# Antibody mutations against a *Rouxiella aceris* monooxygenase

The target is the antibiotic biosynthesis monooxygenase of *Rouxiella aceris*.

Target sequence: MEVRIVAPLTVKPEFVEEVTQTLLTIVAASREELGCLQYDLHREIGSSNSFIFYERWRSEEAVAQHEDTEHFKHFVSQLEGKLEKIEIKKMKVLA

Starting antibody Fv, numbered sequentially along each chain: VH: EVQLVESGGGLVKPGGSLKLSCAASGFLLIWFDMSWVRQTPEKRLEWVATIDSNGDDISYPDSVKGRFTISRDNAKNTLYLQMSSLRSEDTAMYYCARGPSFFHYWGQGTLVTVSS VL: DIEMTQSHKFMSTSVGDRVSITCKASQDIDTHLAWYQQKPGQSPKLLLYSVTLRHTGVPDRFTGSGSGTDFTFTISSVNAEDLAVYYCQQYHEKPYTFGGGTKVEIK

Here is the predicted structure of the unmutated complex.
């Protein structure tokens, strides 16, 4: 069953430029995964430091594989100490 | 390297309470859903609780619902299990595990013994 | 609740042999099945999920098959280090449940 993820994150102002490049890199790497159906990065309108990932994965297992990749582990390590906030909302389609 | 280290186990009388902790290292807890799984003296594995990365979506089996509370402190990179109204059948090794429904990484466990 | 049954509690084998462990679900769980290895004195370790998918670092000698209610875990050529208890687990619906385990002994 398809899993959808909305992941809003707020970046500490002093790290926005650096983190933006990290976010763009994970987008490119994640799109190469066989289980990835969609992986989009958004900046919230009216904000310089608030971003939202929208992701579609083939299955719960595809999400688990993604979380175990070297590019995901590197991504997480690159963000340590640079975020004000992150949420990860896993969703299933109702309509 | 992913590590999960449980603590807080011990001997407790029936009806008692105990709070378990799980310190995570090598990864940031905020990115992952987390679970507790226990192993009875008969070596049976039982799922105990799951909490999503934000702490908003929590689930338990009927056997512990209302008695156990899973929680997390993402700033301290620590997962908790508050156990109350303990029964002899709650005697087990308690493992912290990463995953919502199947479990990629497990800690070493902390032993809880519920005995008169 | 979905009951997971591993019909053999013990299996005795020799290094180099092929061993297969069965797991039966009390209702259709599609492919939502994981296998774990627990070596003496250690915590469980994930080997397979979605029946056939190996967790990172798991050798190819560990394979899985099946769907629905009948599942098989196979070690194609047993190593001495494969002495362990092997558990199946369904994650199709809550409460998530485990099989009773099958101990592989090396003779």

Every structure and binding outcome described here is a computed prediction rather than a measurement.

## Heavy-chain L28Y+W31Q

Heavy-chain L28Y+W31Q is predicted to bind far worse than the starting design. Originally, L28 lies against target V76 and E80, while W31 nestles among target F72, F75, V76, L79, I86 and I88. The variant cannot be placed reliably, so its contacts are unknown. Polar glutamine probably suits that hydrophobic patch poorly, although L28Y may also contribute.

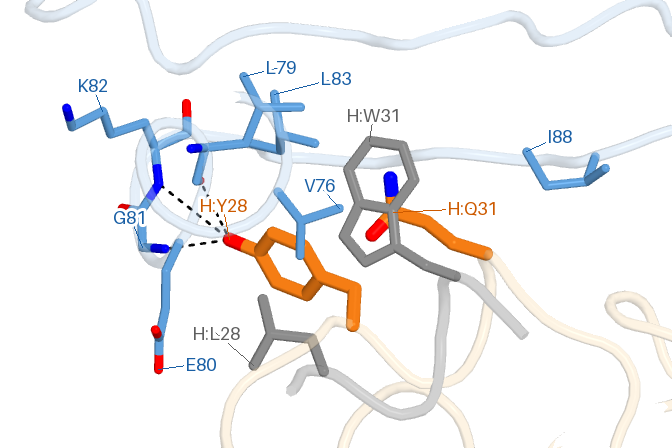
Heavy-chain L28Y+W31Q, with old side chains in gray, new ones in orange and target residues, including V76, L79, E80 and I88, in blue. Only one of the repeated predictions is pictured each time, with dashes for its possible hydrogen bonds; the description keeps to bonds found in a majority of the models.

## Heavy-chain I58K + light-chain S50Q+Y96F

Combining heavy-chain I58K with light-chain S50Q+Y96F is predicted to be helpful, and this becomes the best design so far. Light-chain Q50 rests against target E61, as the serine did. Neither of the other positions touches the target consistently, before or after, so the contacts leave the gain unexplained.

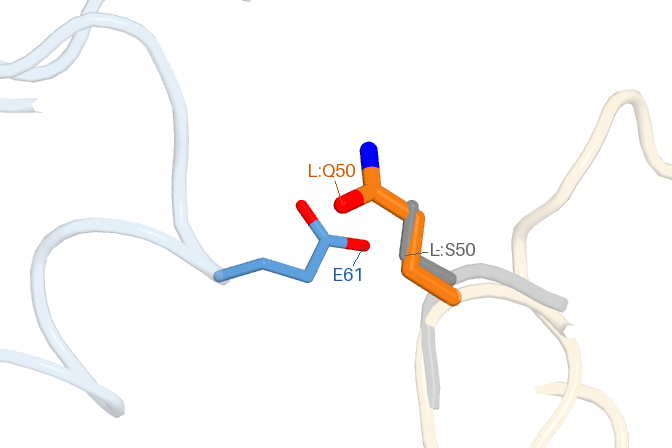
Light-chain S50Q beside target E61.

## Heavy-chain I30L+S53I + light-chain T56R

Heavy-chain I30L+S53I with light-chain T56R is predicted to be very harmful. In the heavy chain, L30 only grazes target I86 and I88, I53 replaces a hydrogen bond to the target I88 backbone with simple packing, and H104 loses contact with target A64. Light-chain R56 turns a hydrogen bond with target D68 into a salt bridge but approaches the positively charged target K73. Repulsion and lost contacts may together outweigh the new bridge.

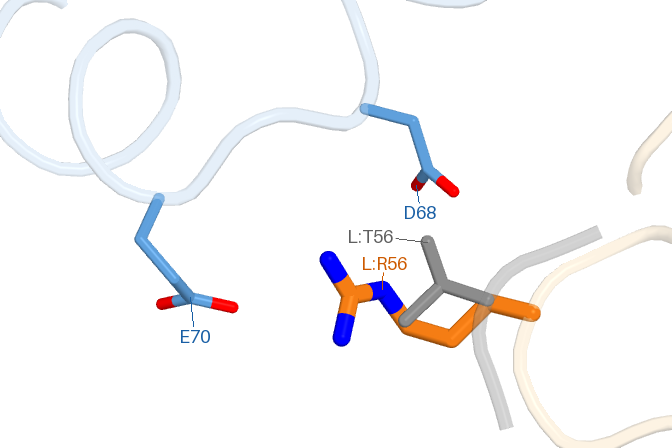
Light-chain T56R with target D68 and E70.

## Heavy-chain R98Y + light-chain Y49T

The variant carrying heavy-chain R98Y and light-chain Y49T is predicted to bind worse. Light-chain Y49 lies across target E61 and Q65, whereas the shorter threonine scarcely reaches E61. Heavy-chain position 98 stays marginal, shifting from target E67 to D68, and nearby hydrogen bonds rearrange. Losing the tyrosine's broad face is a plausible cause, though it is not tested separately.

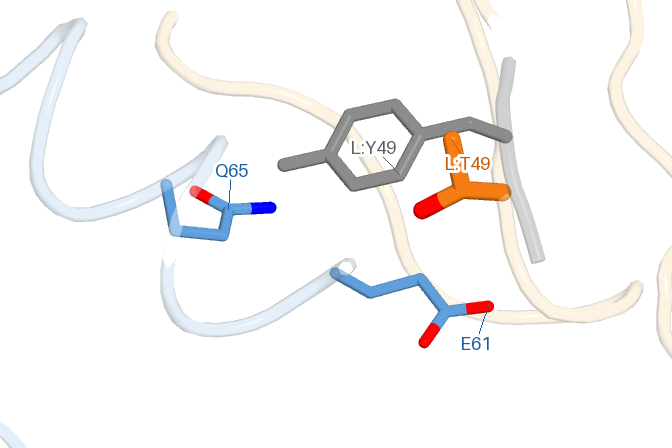
Light-chain Y49T with target E61 and Q65.

## Heavy-chain I30V+H104Q + light-chain Q50S

With heavy-chain I30V+H104Q and light-chain Q50S, the antibody is predicted to bind better, and all three mutations are carried forward. Heavy-chain V30 still meets target I86, and light-chain S50 still meets target E61. Heavy-chain Q104 only brushes target A64 and E67, where histidine sat against A64, but heavy-chain R98 gains a salt bridge to target D68. That indirect charge pairing may account for the improvement.

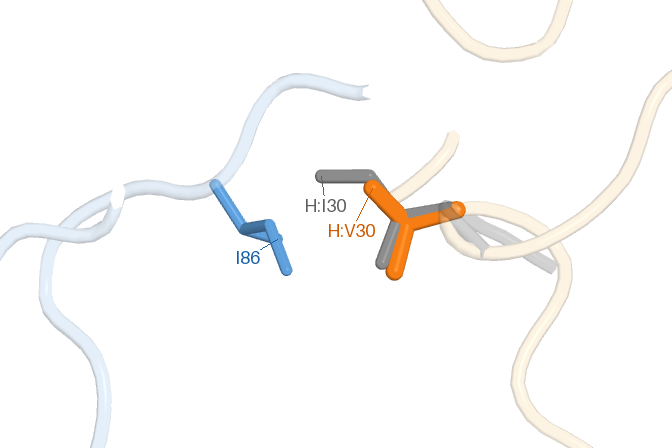
Heavy-chain I30V beside target I86.

## Heavy-chain F102Y+Y105K

Heavy-chain F102Y+Y105K is predicted to bind much worse. F102 spans target E60, E61 and A64, but tyrosine retains only E61, perhaps because its hydroxyl is hard to accommodate. K105 gives up the tyrosine's hydrogen bond to target D68 and finds no stable partner. Heavy-chain R98 and light-chain H55 also lose their bonds to D68. Adding a positive charge near an acid does not guarantee a salt bridge.

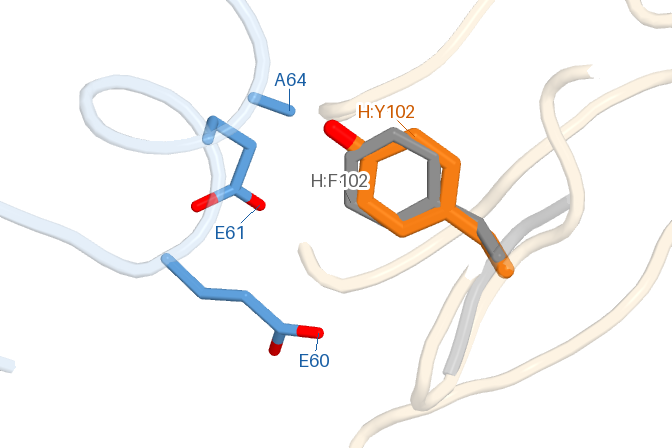
Heavy-chain F102Y with target E60, E61 and A64.

## Heavy-chain V30I+Q104T + light-chain F96Y

Introducing heavy-chain V30I+Q104T and light-chain F96Y is predicted to be harmful. Heavy-chain I30 touches target I86 as valine does, while T104 loses the glutamine's faint contact with target A64 and E67. Light-chain position 96 has no lasting target contact either way. These small differences do not identify a cause.

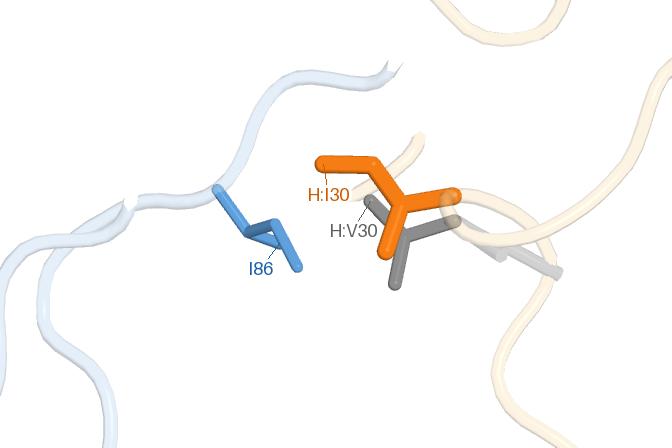
Heavy-chain V30I beside target I86.

## Heavy-chain W31V+F102H

Heavy-chain W31V+F102H is predicted to be severely harmful. It removes both the tryptophan in the target's hydrophobic patch and the phenylalanine against target E60, E61 and A64, and no dependable binding arrangement emerges. Valine is hydrophobic but probably too small to replace an indole ring, and histidine is smaller and more polar than phenylalanine. Either could be responsible.

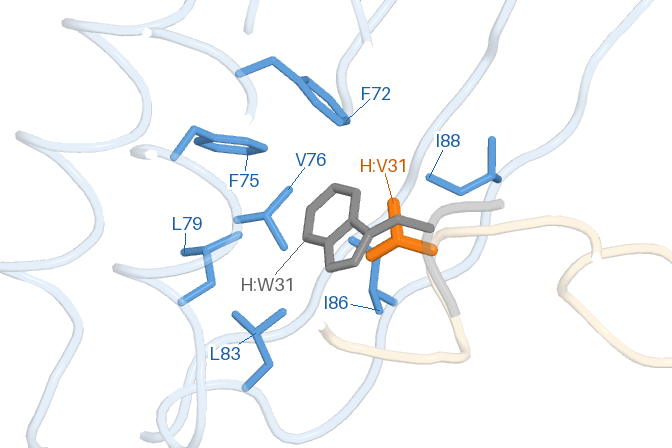
Heavy-chain W31V among target F72, F75, V76, L79, L83, I86 and I88.

## Heavy-chain V30I + light-chain T52S+H92D

Heavy-chain V30I with light-chain T52S+H92D is predicted to be harmless but brings no clear gain, so the best design so far stands. Heavy-chain position 30 keeps its contact with target I86, and neither light-chain position engages the target steadily, before or after. Valine and isoleucine, both branched at the beta carbon, appear roughly interchangeable here.

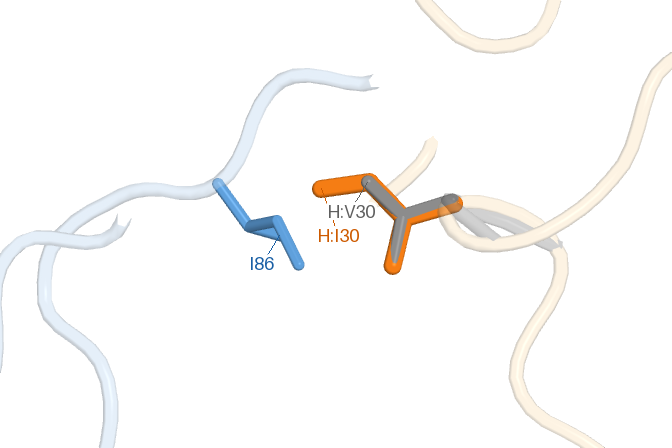
Target I86 next to heavy-chain V30I.

## Heavy-chain F32A+F102N + light-chain Y91R

The combination of heavy-chain F32A+F102N and light-chain Y91R is predicted to bind far worse. Beforehand, heavy-chain F32 lies against target E67 and F72, heavy-chain F102 covers the area around target A64, and light-chain Y91 both touches and hydrogen-bonds to target E61. The variant has no trustworthy modelled complex. Any attraction between arginine and the acidic surface seems insufficient to replace so much aromatic packing.

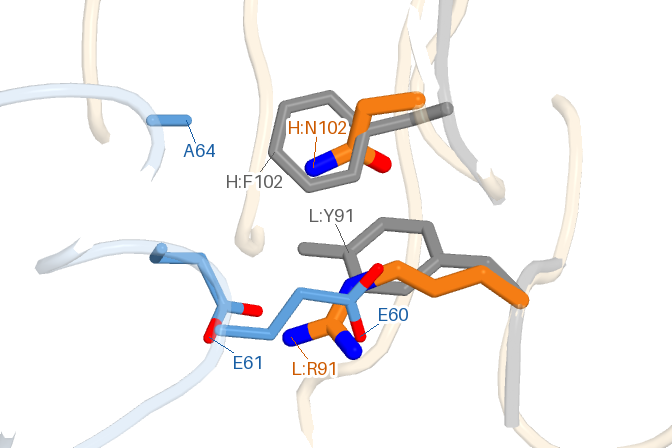
Light-chain Y91R and heavy-chain F102N, superimposed on the earlier design's pose, with target E60, E61 and A64.

## Heavy-chain Q104K + light-chain S50Q

Pairing heavy-chain Q104K with light-chain S50Q is predicted to be helpful, giving a new best design so far. Where glutamine made only glancing contact, heavy-chain K104 lies against target A64, hydrogen-bonds to its backbone and forms a salt bridge with target D68. Heavy-chain R98 and Y105 and light-chain H55 lose their bonds to D68, while light-chain position 50 stays against target E61. Lysine's long nonpolar stem and charged tip seem well matched to this site, although S50Q may share the credit.

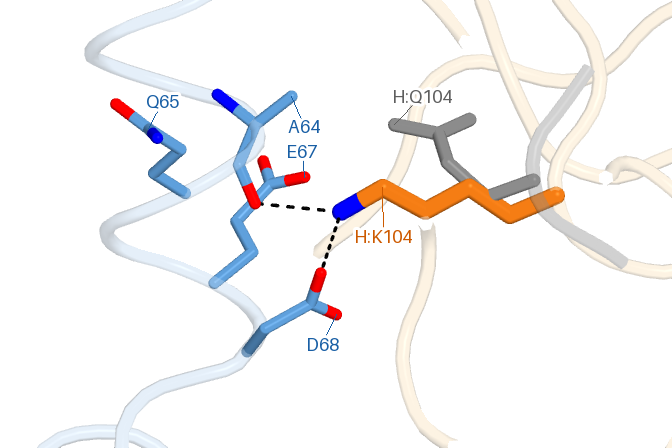
Heavy-chain Q104K with target A64, Q65, E67 and D68.

## Heavy-chain F32N+K104I + light-chain Y91K

Heavy-chain F32N+K104I with light-chain Y91K is predicted to bind much worse. The mutations remove the heavy-chain ring against target E67 and F72, the charge paired with target D68, and the light-chain ring at target E61. The variant's placement is too uncertain to show new contacts. As with arginine, a positive charge at light-chain position 91 apparently cannot offset the accompanying losses.

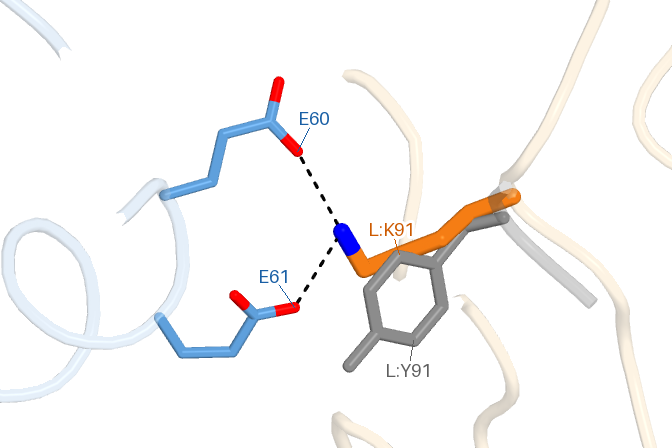
Light-chain Y91K with target E60 and E61.

## Heavy-chain L28P+N54D + light-chain Y49H

Together, heavy-chain L28P+N54D and light-chain Y49H are predicted to be very harmful. Heavy-chain D54 keeps the hydrogen bond to the target I88 backbone and, along with heavy-chain D56, gains a salt bridge to target K89. However, it also puts negative charge beside target E87. Heavy-chain P28 touches target V76 instead of E80, and light-chain H49 keeps target E61 but loses Q65. Repulsion, proline's constraint on the loop and reduced packing could each contribute.

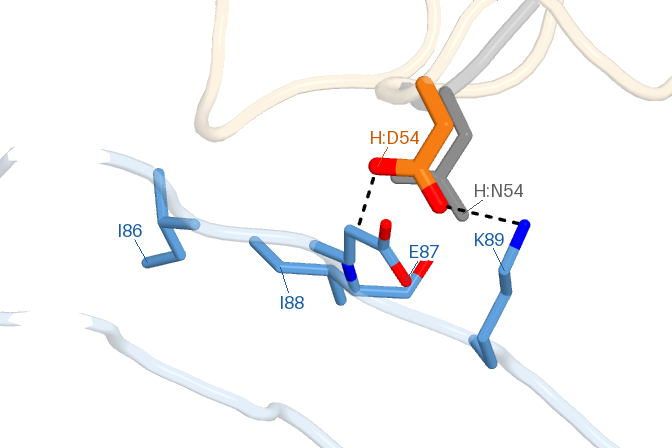
Heavy-chain N54D with target I86, E87, I88 and K89.

## Light-chain Y49N+T56N

Light-chain Y49N+T56N is predicted to bind worse. N49 loses target Q65 and only skims E61, while position 56 remains at the fringe of target D68. Heavy-chain W31 and K104 gain packing against target F72 and D68, respectively, but this apparently does not make up for the missing tyrosine ring.

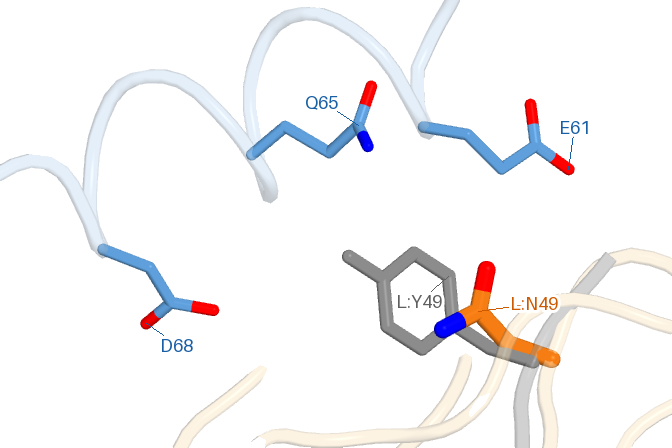
Light-chain Y49N with target E61, Q65 and D68.

## Heavy-chain D33S+K104E + light-chain Y91W

With heavy-chain D33S+K104E and light-chain Y91W, the antibody is predicted to bind far worse. The heavy-chain mutations remove the salt-bridge partners of target K90 and D68, and tryptophan lacks the hydroxyl that light-chain Y91 offers target E61. No reliable complex is obtained. Heavy-chain E104 would be expected to repel target E67 and D68, but its share of the damage is unknown.

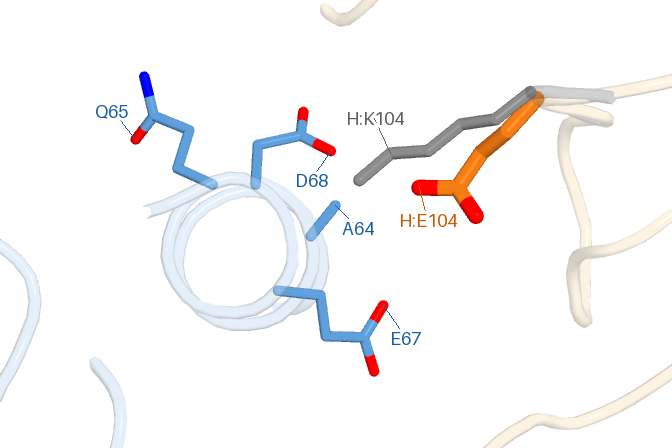
Heavy-chain K104E, superimposed on the earlier design's pose, with target A64, Q65, E67 and D68.

## Heavy-chain K104Q + light-chain Q50S+F96L

Heavy-chain K104Q with light-chain Q50S+F96L is predicted to be harmful. Heavy-chain Q104 loses the lysine's bonds to target A64 and D68, and heavy-chain F102 slips away from target E60. Light-chain S50 still meets target E61, and position 96 still has no steady partner on the target. Hydrogen bonds appear from heavy-chain Y105 to target D68 and from light-chain Y49 to target Q65, but seem not to compensate.

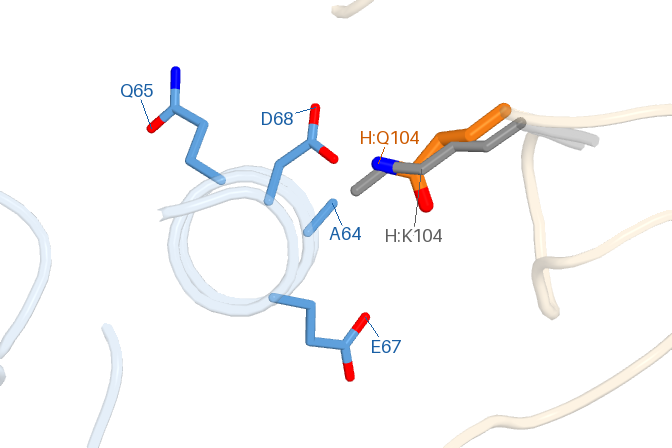
Heavy-chain K104Q with target A64, Q65, E67 and D68.

## Heavy-chain D33N + light-chain Y49V

The variant with heavy-chain D33N and light-chain Y49V is predicted to bind much worse. Asparagine resembles aspartate in shape but is neutral, and the salt bridge to target K90 dwindles to a faint contact. Light-chain V49 touches target E61 but not Q65, while heavy-chain R98 regains its bridge to target D68. The penalty exceeds those of the variants containing light-chain Y49T or Y49N, suggesting that the charge of heavy-chain D33 matters.

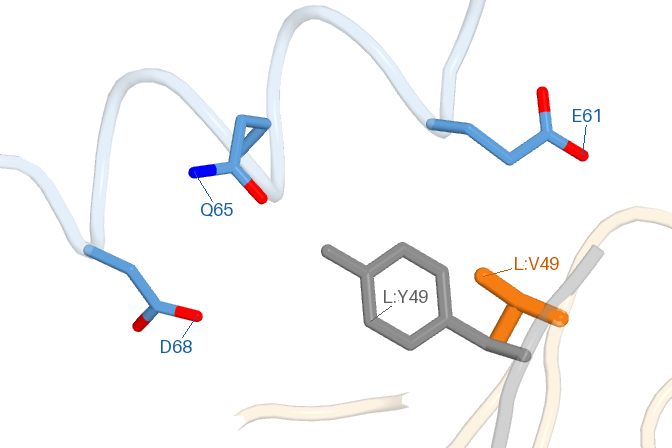
Light-chain Y49V with target E61, Q65 and D68.

## Heavy-chain K104Q + light-chain Q50S+F96Y

Combining heavy-chain K104Q with light-chain Q50S+F96Y is predicted to be harmful. Heavy-chain Q104 again only brushes target A64 and E67, and the mutated light-chain positions show no change in contacts. Heavy-chain R98 and Y105 both recover their bonds to target D68. Lysine may be the better partner for this part of the helix, though the light-chain mutations prevent a clean comparison.

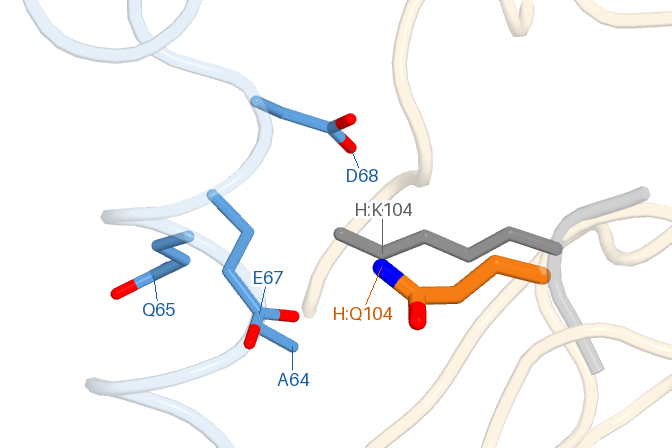
Target A64, Q65, E67 and D68 around heavy-chain K104Q.

## The final design

The best design overall comes from the heavy-chain Q104K + light-chain S50Q variant. Relative to the start, it carries heavy-chain I30V+I58K+H104K and light-chain S50Q+Y96F. It is predicted to bind far better than the starting design, with a confidently modelled interface.

Final sequences: VH: EVQLVESGGGLVKPGGSLKLSCAASGFLLVWFDMSWVRQTPEKRLEWVATIDSNGDDKSYPDSVKGRFTISRDNAKNTLYLQMSSLRSEDTAMYYCARGPSFFKYWGQGTLVTVSS VL: DIEMTQSHKFMSTSVGDRVSITCKASQDIDTHLAWYQQKPGQSPKLLLYQVTLRHTGVPDRFTGSGSGTDFTFTISSVNAEDLAVYYCQQYHEKPFTFGGGTKVEIK

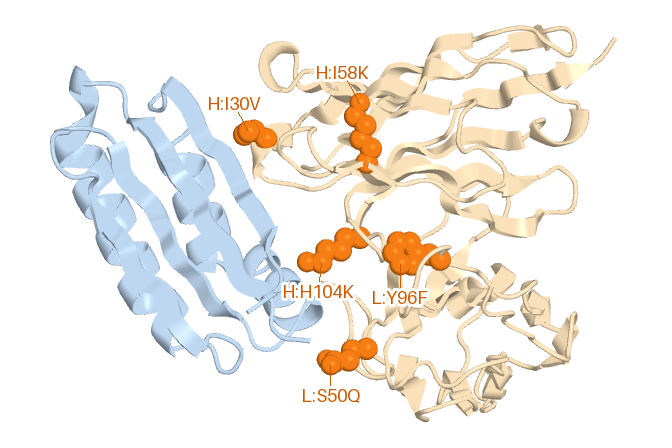
The whole final complex, with the target in pale blue, the binder in pale orange and side chains that differ from the start as orange spheres.

## What this target wants from a binder

Because every variant combines mutations, preferences at single positions are inferences. At the target's hydrophobic patch, the predictions favor a large aromatic side chain: heavy-chain W31 against target F75, V76, L79, I86 and I88. It is flanked by heavy-chain F32 against target E67 and F72, and by valine or isoleucine at heavy-chain position 30.

Along the target's acidic helix, they favor aromatic rings at heavy-chain F102 and light-chain Y49 and Y91, together with a long, positive side chain, heavy-chain K104, that reaches target A64 and D68. Along the target's strand, they favor an acid, heavy-chain D33, opposite target K90, and a neutral hydrogen-bonding residue, heavy-chain N54, at the backbone of target I88.

The predictions disfavor replacing the aromatic contacts with smaller or more polar residues, removing either charge pair, and placing like charges near target E87 or K73. New salt bridges also appear in variants predicted to bind far worse, so the favored design adds charge pairing while keeping the surrounding packing intact.